# Mutations in a minibinder against a thioredoxin family protein

The target is a thioredoxin family protein from Microbacteriaceae.

Target sequence: MKLLFFASSFCEPCIQTRAVLDQASTLVPALTIAELDAVSHEAEAERAGIRSTPTVIVLDQDDAEVFRAEGVPTLNQVLVALAKAV

Starting binder sequence: GPPIRNLIVVLDDDENDEVVVLFVEYELDENGKVVVRSASRMVDDDGVQVEIDKDDELWQLVEELLNELDPERVPSANIMRFRIR

Backbone model:
């Protein structure tokens, strides 16, 4: 299962989000996280419909989006989304 | 056989918009059956857990659900989801 994390520089909510995702990664070793700077990866951010940072997207095995959060997600939200993506 | 294993179990009741997240420790017995050794329930958004015991219906349900799967699926997973009514 994969998770896309769109972030930017000088973004306090992105720091908080990274902490949540680190916790999720510890709990779910099979999780693959790709952190993308939304400015440096503008084309990717546009294709994903990113409107703000942080944005977290969870993809299933077929790369279909099963969850999206704009803002800081809770650990509960992330774990539930990962369970849907298996 | 391998030692104690960890699994996150999400029980999802879509009809009532209820979700339970459980942190389960289990082992496989000599017959390949899942034996739950401990379980805790996530009780808030931030990962606070409260232990449950064998008398809890969630413990019994999870053990039953895990044993209904193909034996190879459980040890290959870190997290699983079951839809419940």
């Amino acid at each position: 299962m994969k998770l896309l994390f769109f972030a930017s520089s000088f973004c306090e909510p992105c720091i908080q989000t990274r902490a949540v995702l680190d916790q999720a990664s510890t709990l779910v070793p099979a999780l693959t996280i790709a952190e993308l700077d939304a400015v440096s990866h503008e084309a990717e951010a546009e294709r994903a419909g990113i409107r703000s940072t942080p944005t977290v997207i969870v993809l299933d095995q077929d790369d279909a989006e099963v969850f999206r959060a704009e803002g800081v997600p809770t650990l509960n939200q992330v774990l539930v989304a990962l369970a849907k993506a298996v | 056989g391998p030692p104690i294993r960890n699994l996150i179990v999400v029980l999802d009741d879509d009809e009532n918009d209820e979700v339970v997240v459980l942190f389960v420790e289990y082992e496989l017995d000599e017959n390949g059956k899942v034996v739950v050794r401990s379980a805790s329930r996530m009780v808030d958004d931030d990962g606070v857990q409260v232990e449950i015991d064998k008398d809890d219906e969630l413990w019994q349900l999870v053990e039953e659900l895990l044993n209904e799967l193909d034996p190879e699926r459980v040890p290959s997973a870190n997290i699983m989801r079951f839809r419940i009514r």

No binding was measured; all structures and outcomes described here are computed predictions.

## I8→K + F23→L

Engineered into the starting design, I8→K + F23→L is predicted to loosen binding greatly. Binder I8 and F23, on strands 1 and 2, originally both rest against target L27, and the candidate cannot be placed reliably on the target. A charged lysine and a smaller partner may suit this leucine poorly, although the two effects cannot be separated.

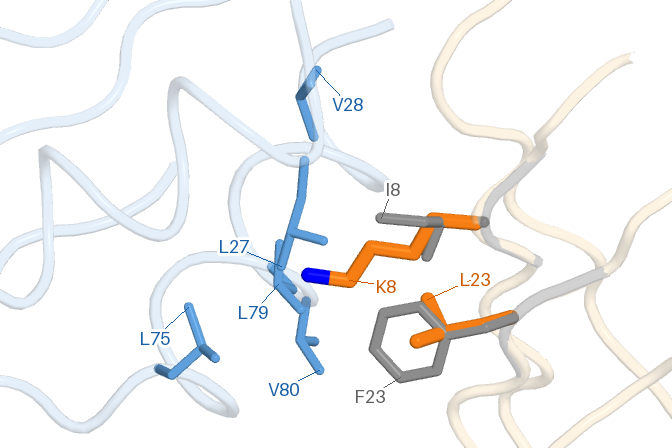
I8→K + F23→L overlaid on the earlier pose near target L27, V28 and L79, with old side chains gray, new ones orange and target residues blue. These views use one predicted model apiece and draw its polar contacts as dashes; the text follows the consensus of the predictions, so the two can differ.

## V19→L + M80→S

In our computational screen, V19→L + M80→S is predicted to weaken binding relative to the starting design. Binder position 19, on strand 2, meets target V80 as either valine or leucine, and binder position 80, on strand 5, only grazes target A83 before and after. The contacts do not explain the loss.

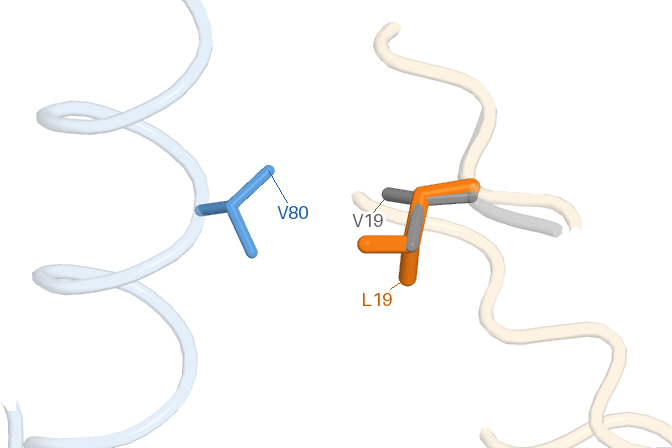
V19→L beside target V80.

## D44→N + N78→E

The modelled effect of D44→N + N78→E is to keep affinity about unchanged, so the starting design is retained. In a binder loop, E78 keeps the asparagine's packing against target V28 and P29 and its hydrogen bond to the A30 backbone, and adds packing against A30. Binder loop position 44 loses a faint contact with target N76, and binder M42 leaves target L75.

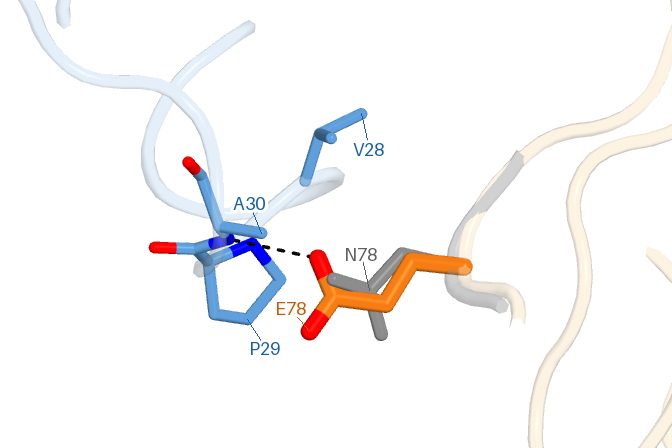
N78→E beside target V28, P29 and A30.

## M42→L + I79→V

Once M42→L + I79→V is introduced, the starting design is expected to become a weaker binder. On binder strand 3, position 42 keeps target N76 but loses L75; on strand 5, position 79 keeps target A83 but loses V28. Each shorter side chain gives up a hydrophobic partner, and either loss could account for the result.

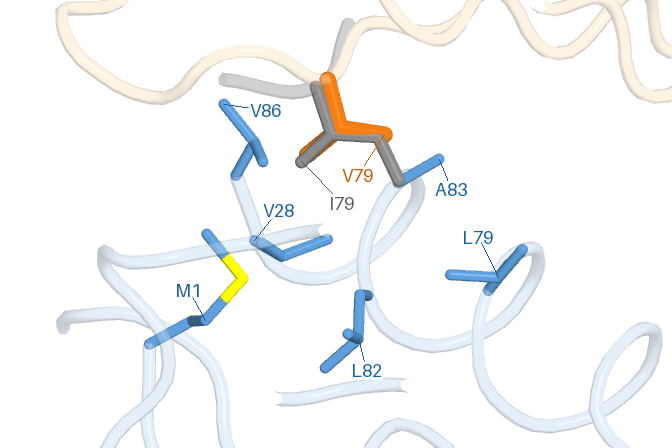
I79→V among target residues including V28, L79 and A83.

## V19→H + D53→S

For the V19→H + D53→S candidate, the predicted strength of binding grows, making it the best design so far. Binder H19 lies against target V80, as the valine did, while binder loop position 53 makes no lasting target contact in either form. The imidazole ring may fit V80 better, or removing a negative charge may help indirectly, but the contacts do not settle this. Both mutations are carried forward.

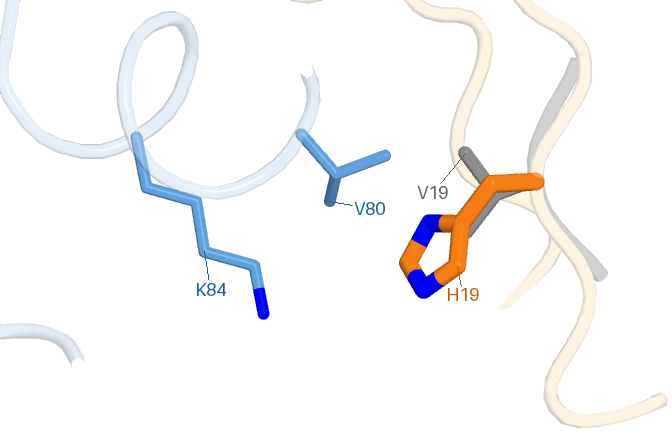
V19→H beside target V80 and K84.

## V21→Y + A77→Q

Engineered into the best design so far, V21→Y + A77→Q is predicted to loosen binding sharply. Binder V21, on strand 2, only brushes target N76, L79 and V80, whereas tyrosine lies against target A83 and K84 in a shifted pose. Binder loop position 77 loses its light contacts with target M1 and A30.

Binder I8 trades target L27 for L79, and binder V10 and H19 both leave target V80. New hydrogen bonds from binder G47 and Q49 to target N76 do not compensate. The tyrosine may be too bulky for the original arrangement.

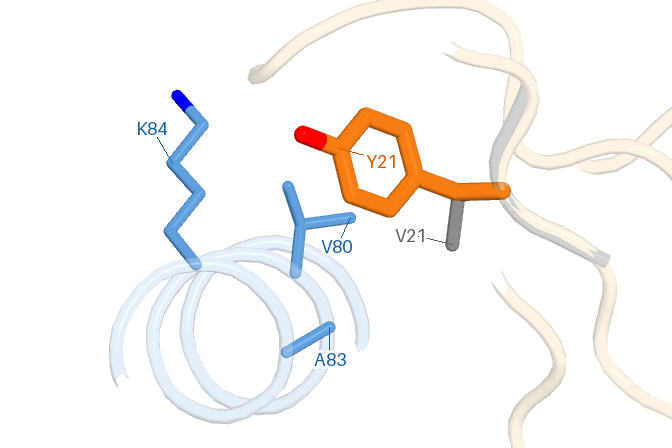
V21→Y near target V80, A83 and K84, with the old binder overlaid on the new pose.

## V21→W + R81→F

In our screen, V21→W + R81→F is predicted to weaken binding severely, leaving no dependable bound arrangement. Beforehand, binder V21 lightly touches the target helix at N76, L79 and V80, and binder R81, on strand 5, packs against target A83 and K84. A second poor result with an aromatic residue at position 21 suggests limited room, although F81 may contribute.

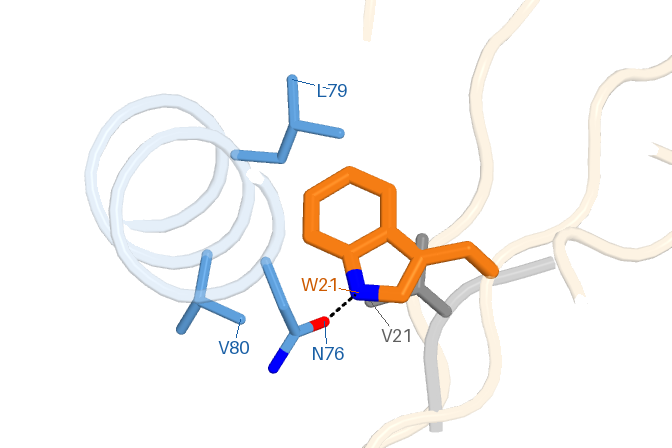
V21→W beside target N76, L79 and V80.

## D45→M + I79→G

The computed effect of D45→M + I79→G is a large drop in affinity, and the binder's placement becomes uncertain. In the best design so far, binder I79 contacts target M1, V28, L79, L82 and A83, while binder loop residue D45 touches target T74 and forms a backbone hydrogen bond with target L75. Glycine presumably leaves the hydrophobic patch unfilled, though methionine may also disturb the loop.

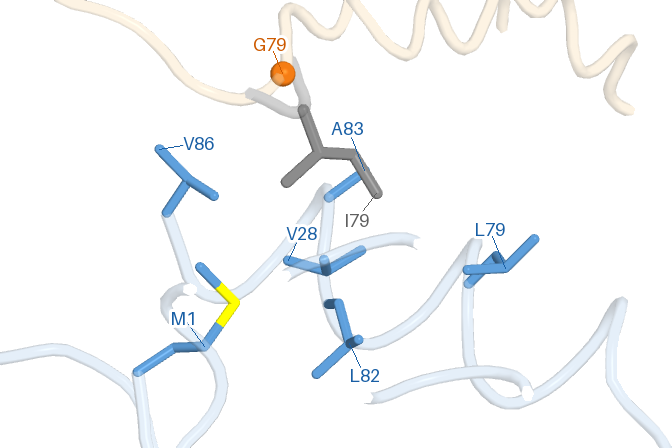
I79→G overlaid on the earlier pose among target M1, V28, L79, L82 and A83.

## I8→R + G47→A

Once I8→R + G47→A is introduced, the design is predicted to become a much weaker binder, with no well-defined pose. Binder I8 previously rests on target L27, and binder loop residue G47 skims target L75. As with lysine earlier, a positive charge at position 8 probably suits the neighbouring leucine poorly, but neither mutation is tested alone.

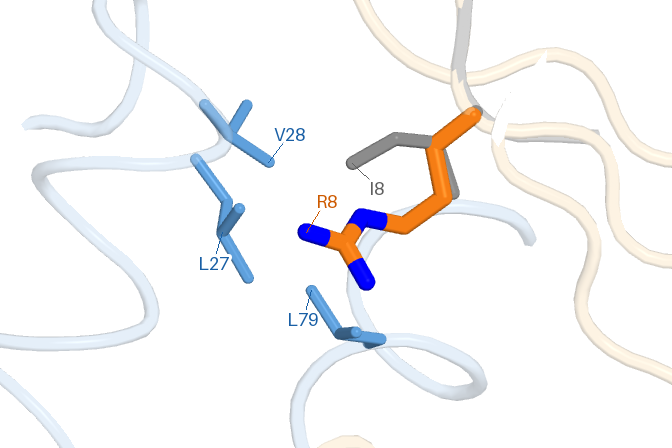
I8→R overlaid on the earlier pose near target L27, V28 and L79.

## D45→E + N78→L

For the D45→E + N78→L candidate, the modelled strength of binding shrinks. Binder E45 keeps the aspartate's contacts and adds a hydrogen bond to target T74, along with packing and a backbone hydrogen bond to target N76. Binder position 78, however, exchanges its hydrogen bond to the target L27 backbone for packing against A30, and binder I79 loses target V28. These losses may outweigh the gains at position 45.

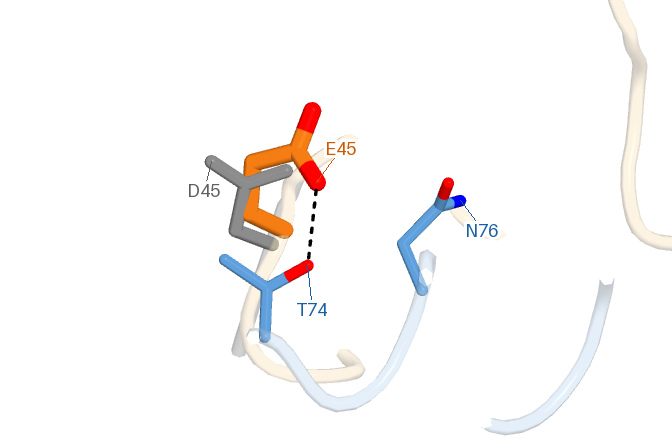
D45→E beside target T74 and N76.

## H19→Y + F23→L

Engineered into the best design so far, H19→Y + F23→L roughly preserves predicted binding and is not adopted. Binder Y19 covers target V80 as histidine does, but binder L23 only grazes target L27, where phenylalanine packed against L27 and L79.

Binder D45 loses target T74 and L75. At target N76, binder V21 gains packing and binder M42 exchanges packing for a backbone hydrogen bond. The gains and losses may offset each other.

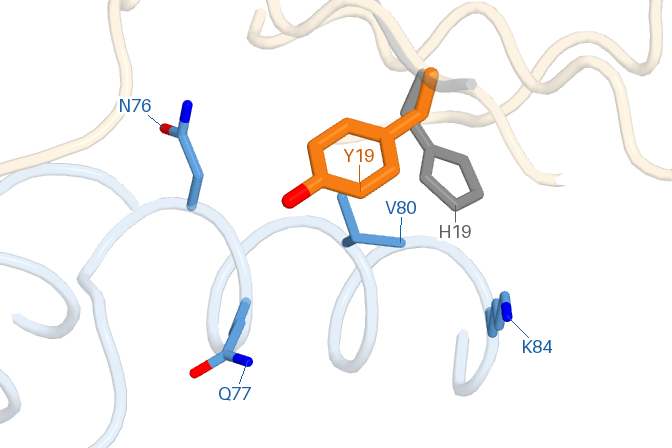
H19→Y beside target N76, Q77, V80 and K84.

## D12→E + R81→L

In our screen, D12→E + R81→L is predicted to strengthen binding, and this candidate becomes the best design so far. On binder strand 1, D12 scarcely reaches target K84, whereas glutamate, one methylene longer, forms a salt bridge with it. Binder L81 retains the arginine's packing against target A83 and K84 while removing a positive charge beside that lysine. Both mutations plausibly improve the charge match, even though binder I79 loses target L82.

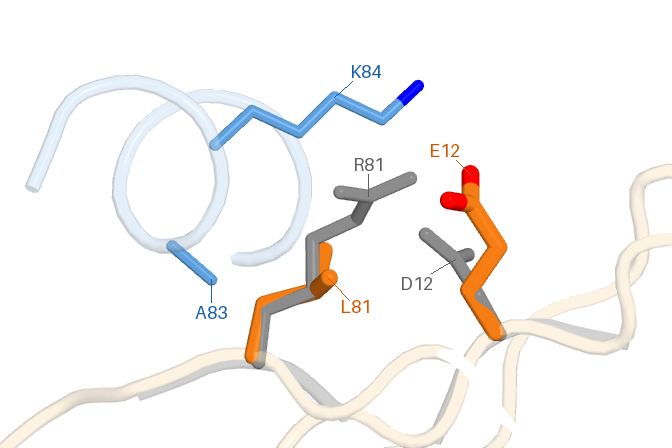
D12→E + R81→L beside target A83 and K84.

## Y26→K + I79→V

The modelled effect of Y26→K + I79→V is to leave affinity about the same, and neither mutation is kept. Binder position 26, on strand 2, has no stable target contact in either form. Binder V79 retains target A83 and picks up M1 in place of V28 and L79, while binder P75 loses target V86. Valine therefore appears tolerable at position 79 in this setting.

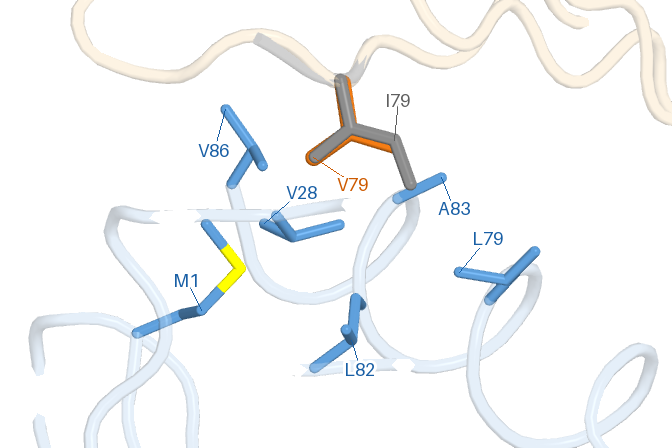
I79→V among target residues including M1, V28, L79 and A83.

## D44→E + D45→T

Once D44→E + D45→T is introduced, the design is expected to bind neither appreciably more tightly nor more weakly, and the pair is set aside. Binder E44 makes fuller contact with target N76 than the aspartate does. Binder T45 gives up packing against target T74 and the backbone hydrogen bonds to target L75 and N76. Either those loop contacts contribute little or E44 compensates for them.

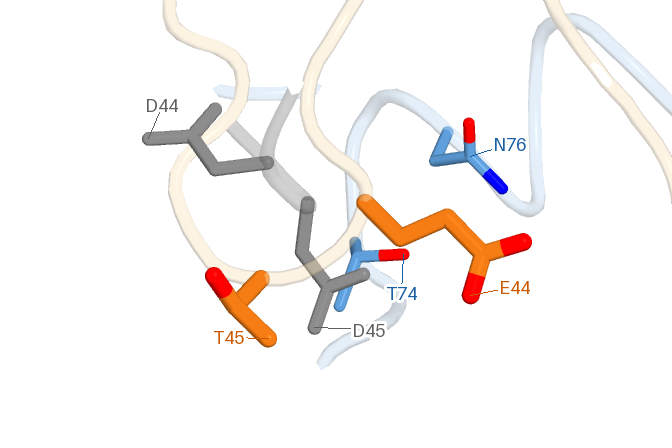
D44→E + D45→T beside target T74 and N76.

## F23→L + I79→A

For the F23→L + I79→A candidate, the predicted strength of binding shrinks greatly. Binder L23 retains only a marginal contact with target L27, and binder A79 keeps target A83 but loses V28 and L79. Binder I8 also leaves L27, and binder D45 loses its backbone hydrogen bonds.

Binder V21 gains packing against target L79 and binder N78 bonds to the target A30 backbone, without making up the deficit. Shrinking two hydrophobic side chains together probably leaves target L27 and V28 poorly covered.

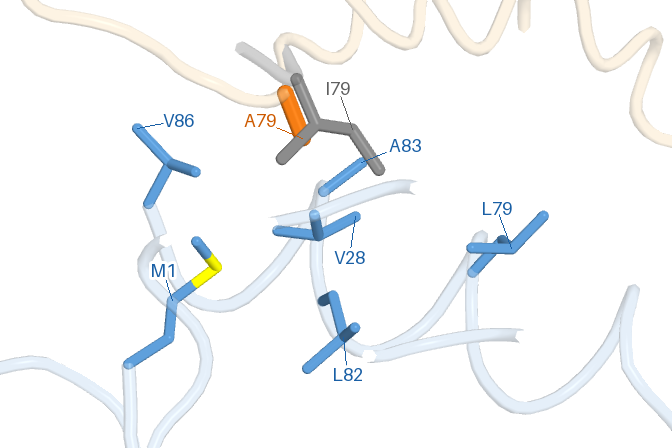
I79→A among target residues including V28, L79 and A83.

## D44→L + A77→L

Engineered into the best design so far, D44→L + A77→L approximately preserves computed binding and is not carried forward. The original loop residues make only glancing contacts, binder D44 with target N76 and binder A77 with target M1, A30 and V86. Neither leucine engages the target steadily, suggesting that both positions are peripheral. Binder N78 gains packing against target P29 and a hydrogen bond to the A30 backbone, while binder P75 loses target V86.

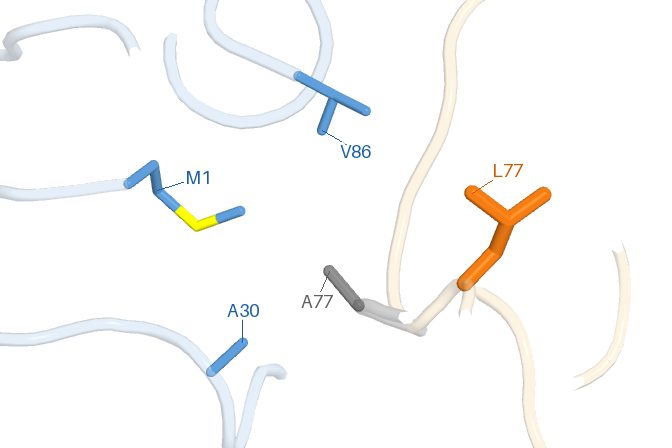
A77→L near target M1, A30 and V86.

## I79→V + L81→W

The predicted effect of I79→V + L81→W is to lower affinity steeply. Binder V79 again contacts target M1 and A83 in place of V28, L79 and A83, and binder W81 meets target A83 and K84 as leucine does. Because I79→V is tolerated alongside Y26→K in the same design, suspicion falls on the bulky tryptophan or its combination with valine. The contacts alone do not explain the size of the loss.

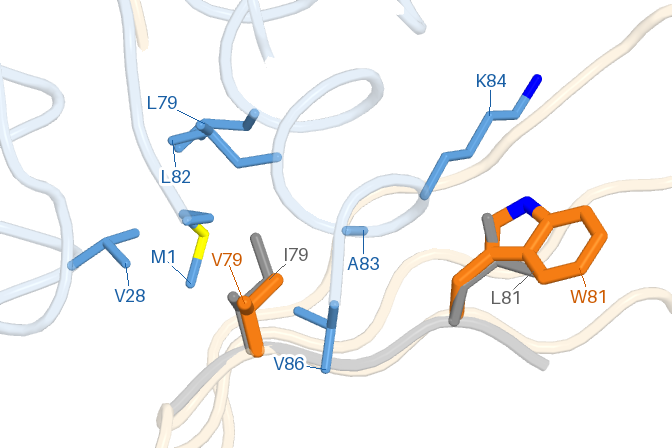
I79→V + L81→W among target residues including M1, V28, A83 and K84.

## The design with D12→E + V19→H + D53→S + R81→L

The best design overall carries these four mutations. Its interface is modelled with confidence, and it is predicted to bind better than the starting design.

Final binder sequence: GPPIRNLIVVLEDDENDEHVVLFVEYELDENGKVVVRSASRMVDDDGVQVEISKDDELWQLVEELLNELDPERVPSANIMLFRIR

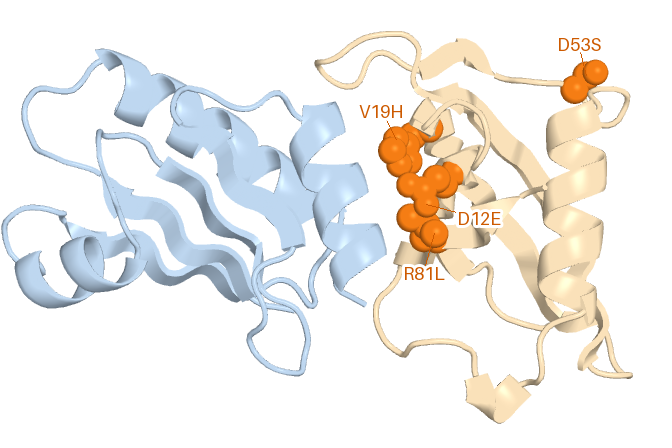
The whole final complex, with the target pale blue, the binder pale orange and the side chains that differ from the start shown as orange spheres.

## What the predictions favor against this target

The predictions favor binder strands that lay hydrophobic side chains over target L27, V28, L79, V80 and A83. Binder I8 and F23 cover L27, binder V10 meets V80 and A83, and binder I79 spans target V28, L79 and A83. Against target V80, histidine at binder position 19 belongs to an improved pair and tyrosine to a neutral one, so a flat ring appears acceptable.

Around target K84, the favored combination is a glutamate at binder position 12, long enough to form a salt bridge, and a medium-sized, uncharged leucine at position 81. Binder position 78 appears to suit a polar side chain that can hydrogen-bond to the target backbone. Binder M42 and D45 cover target T74 to N76, although the D45 contacts can be lost with little predicted cost when others form nearby.

The predictions disfavor candidates with a positive charge at binder position 8, a large aromatic at 21 or 81, or alanine or glycine at 79. Valine at 79 and leucine at 23 are each tolerated in only one of their pairings. Because every mutation arrives with a partner, these preferences for individual positions remain inferences.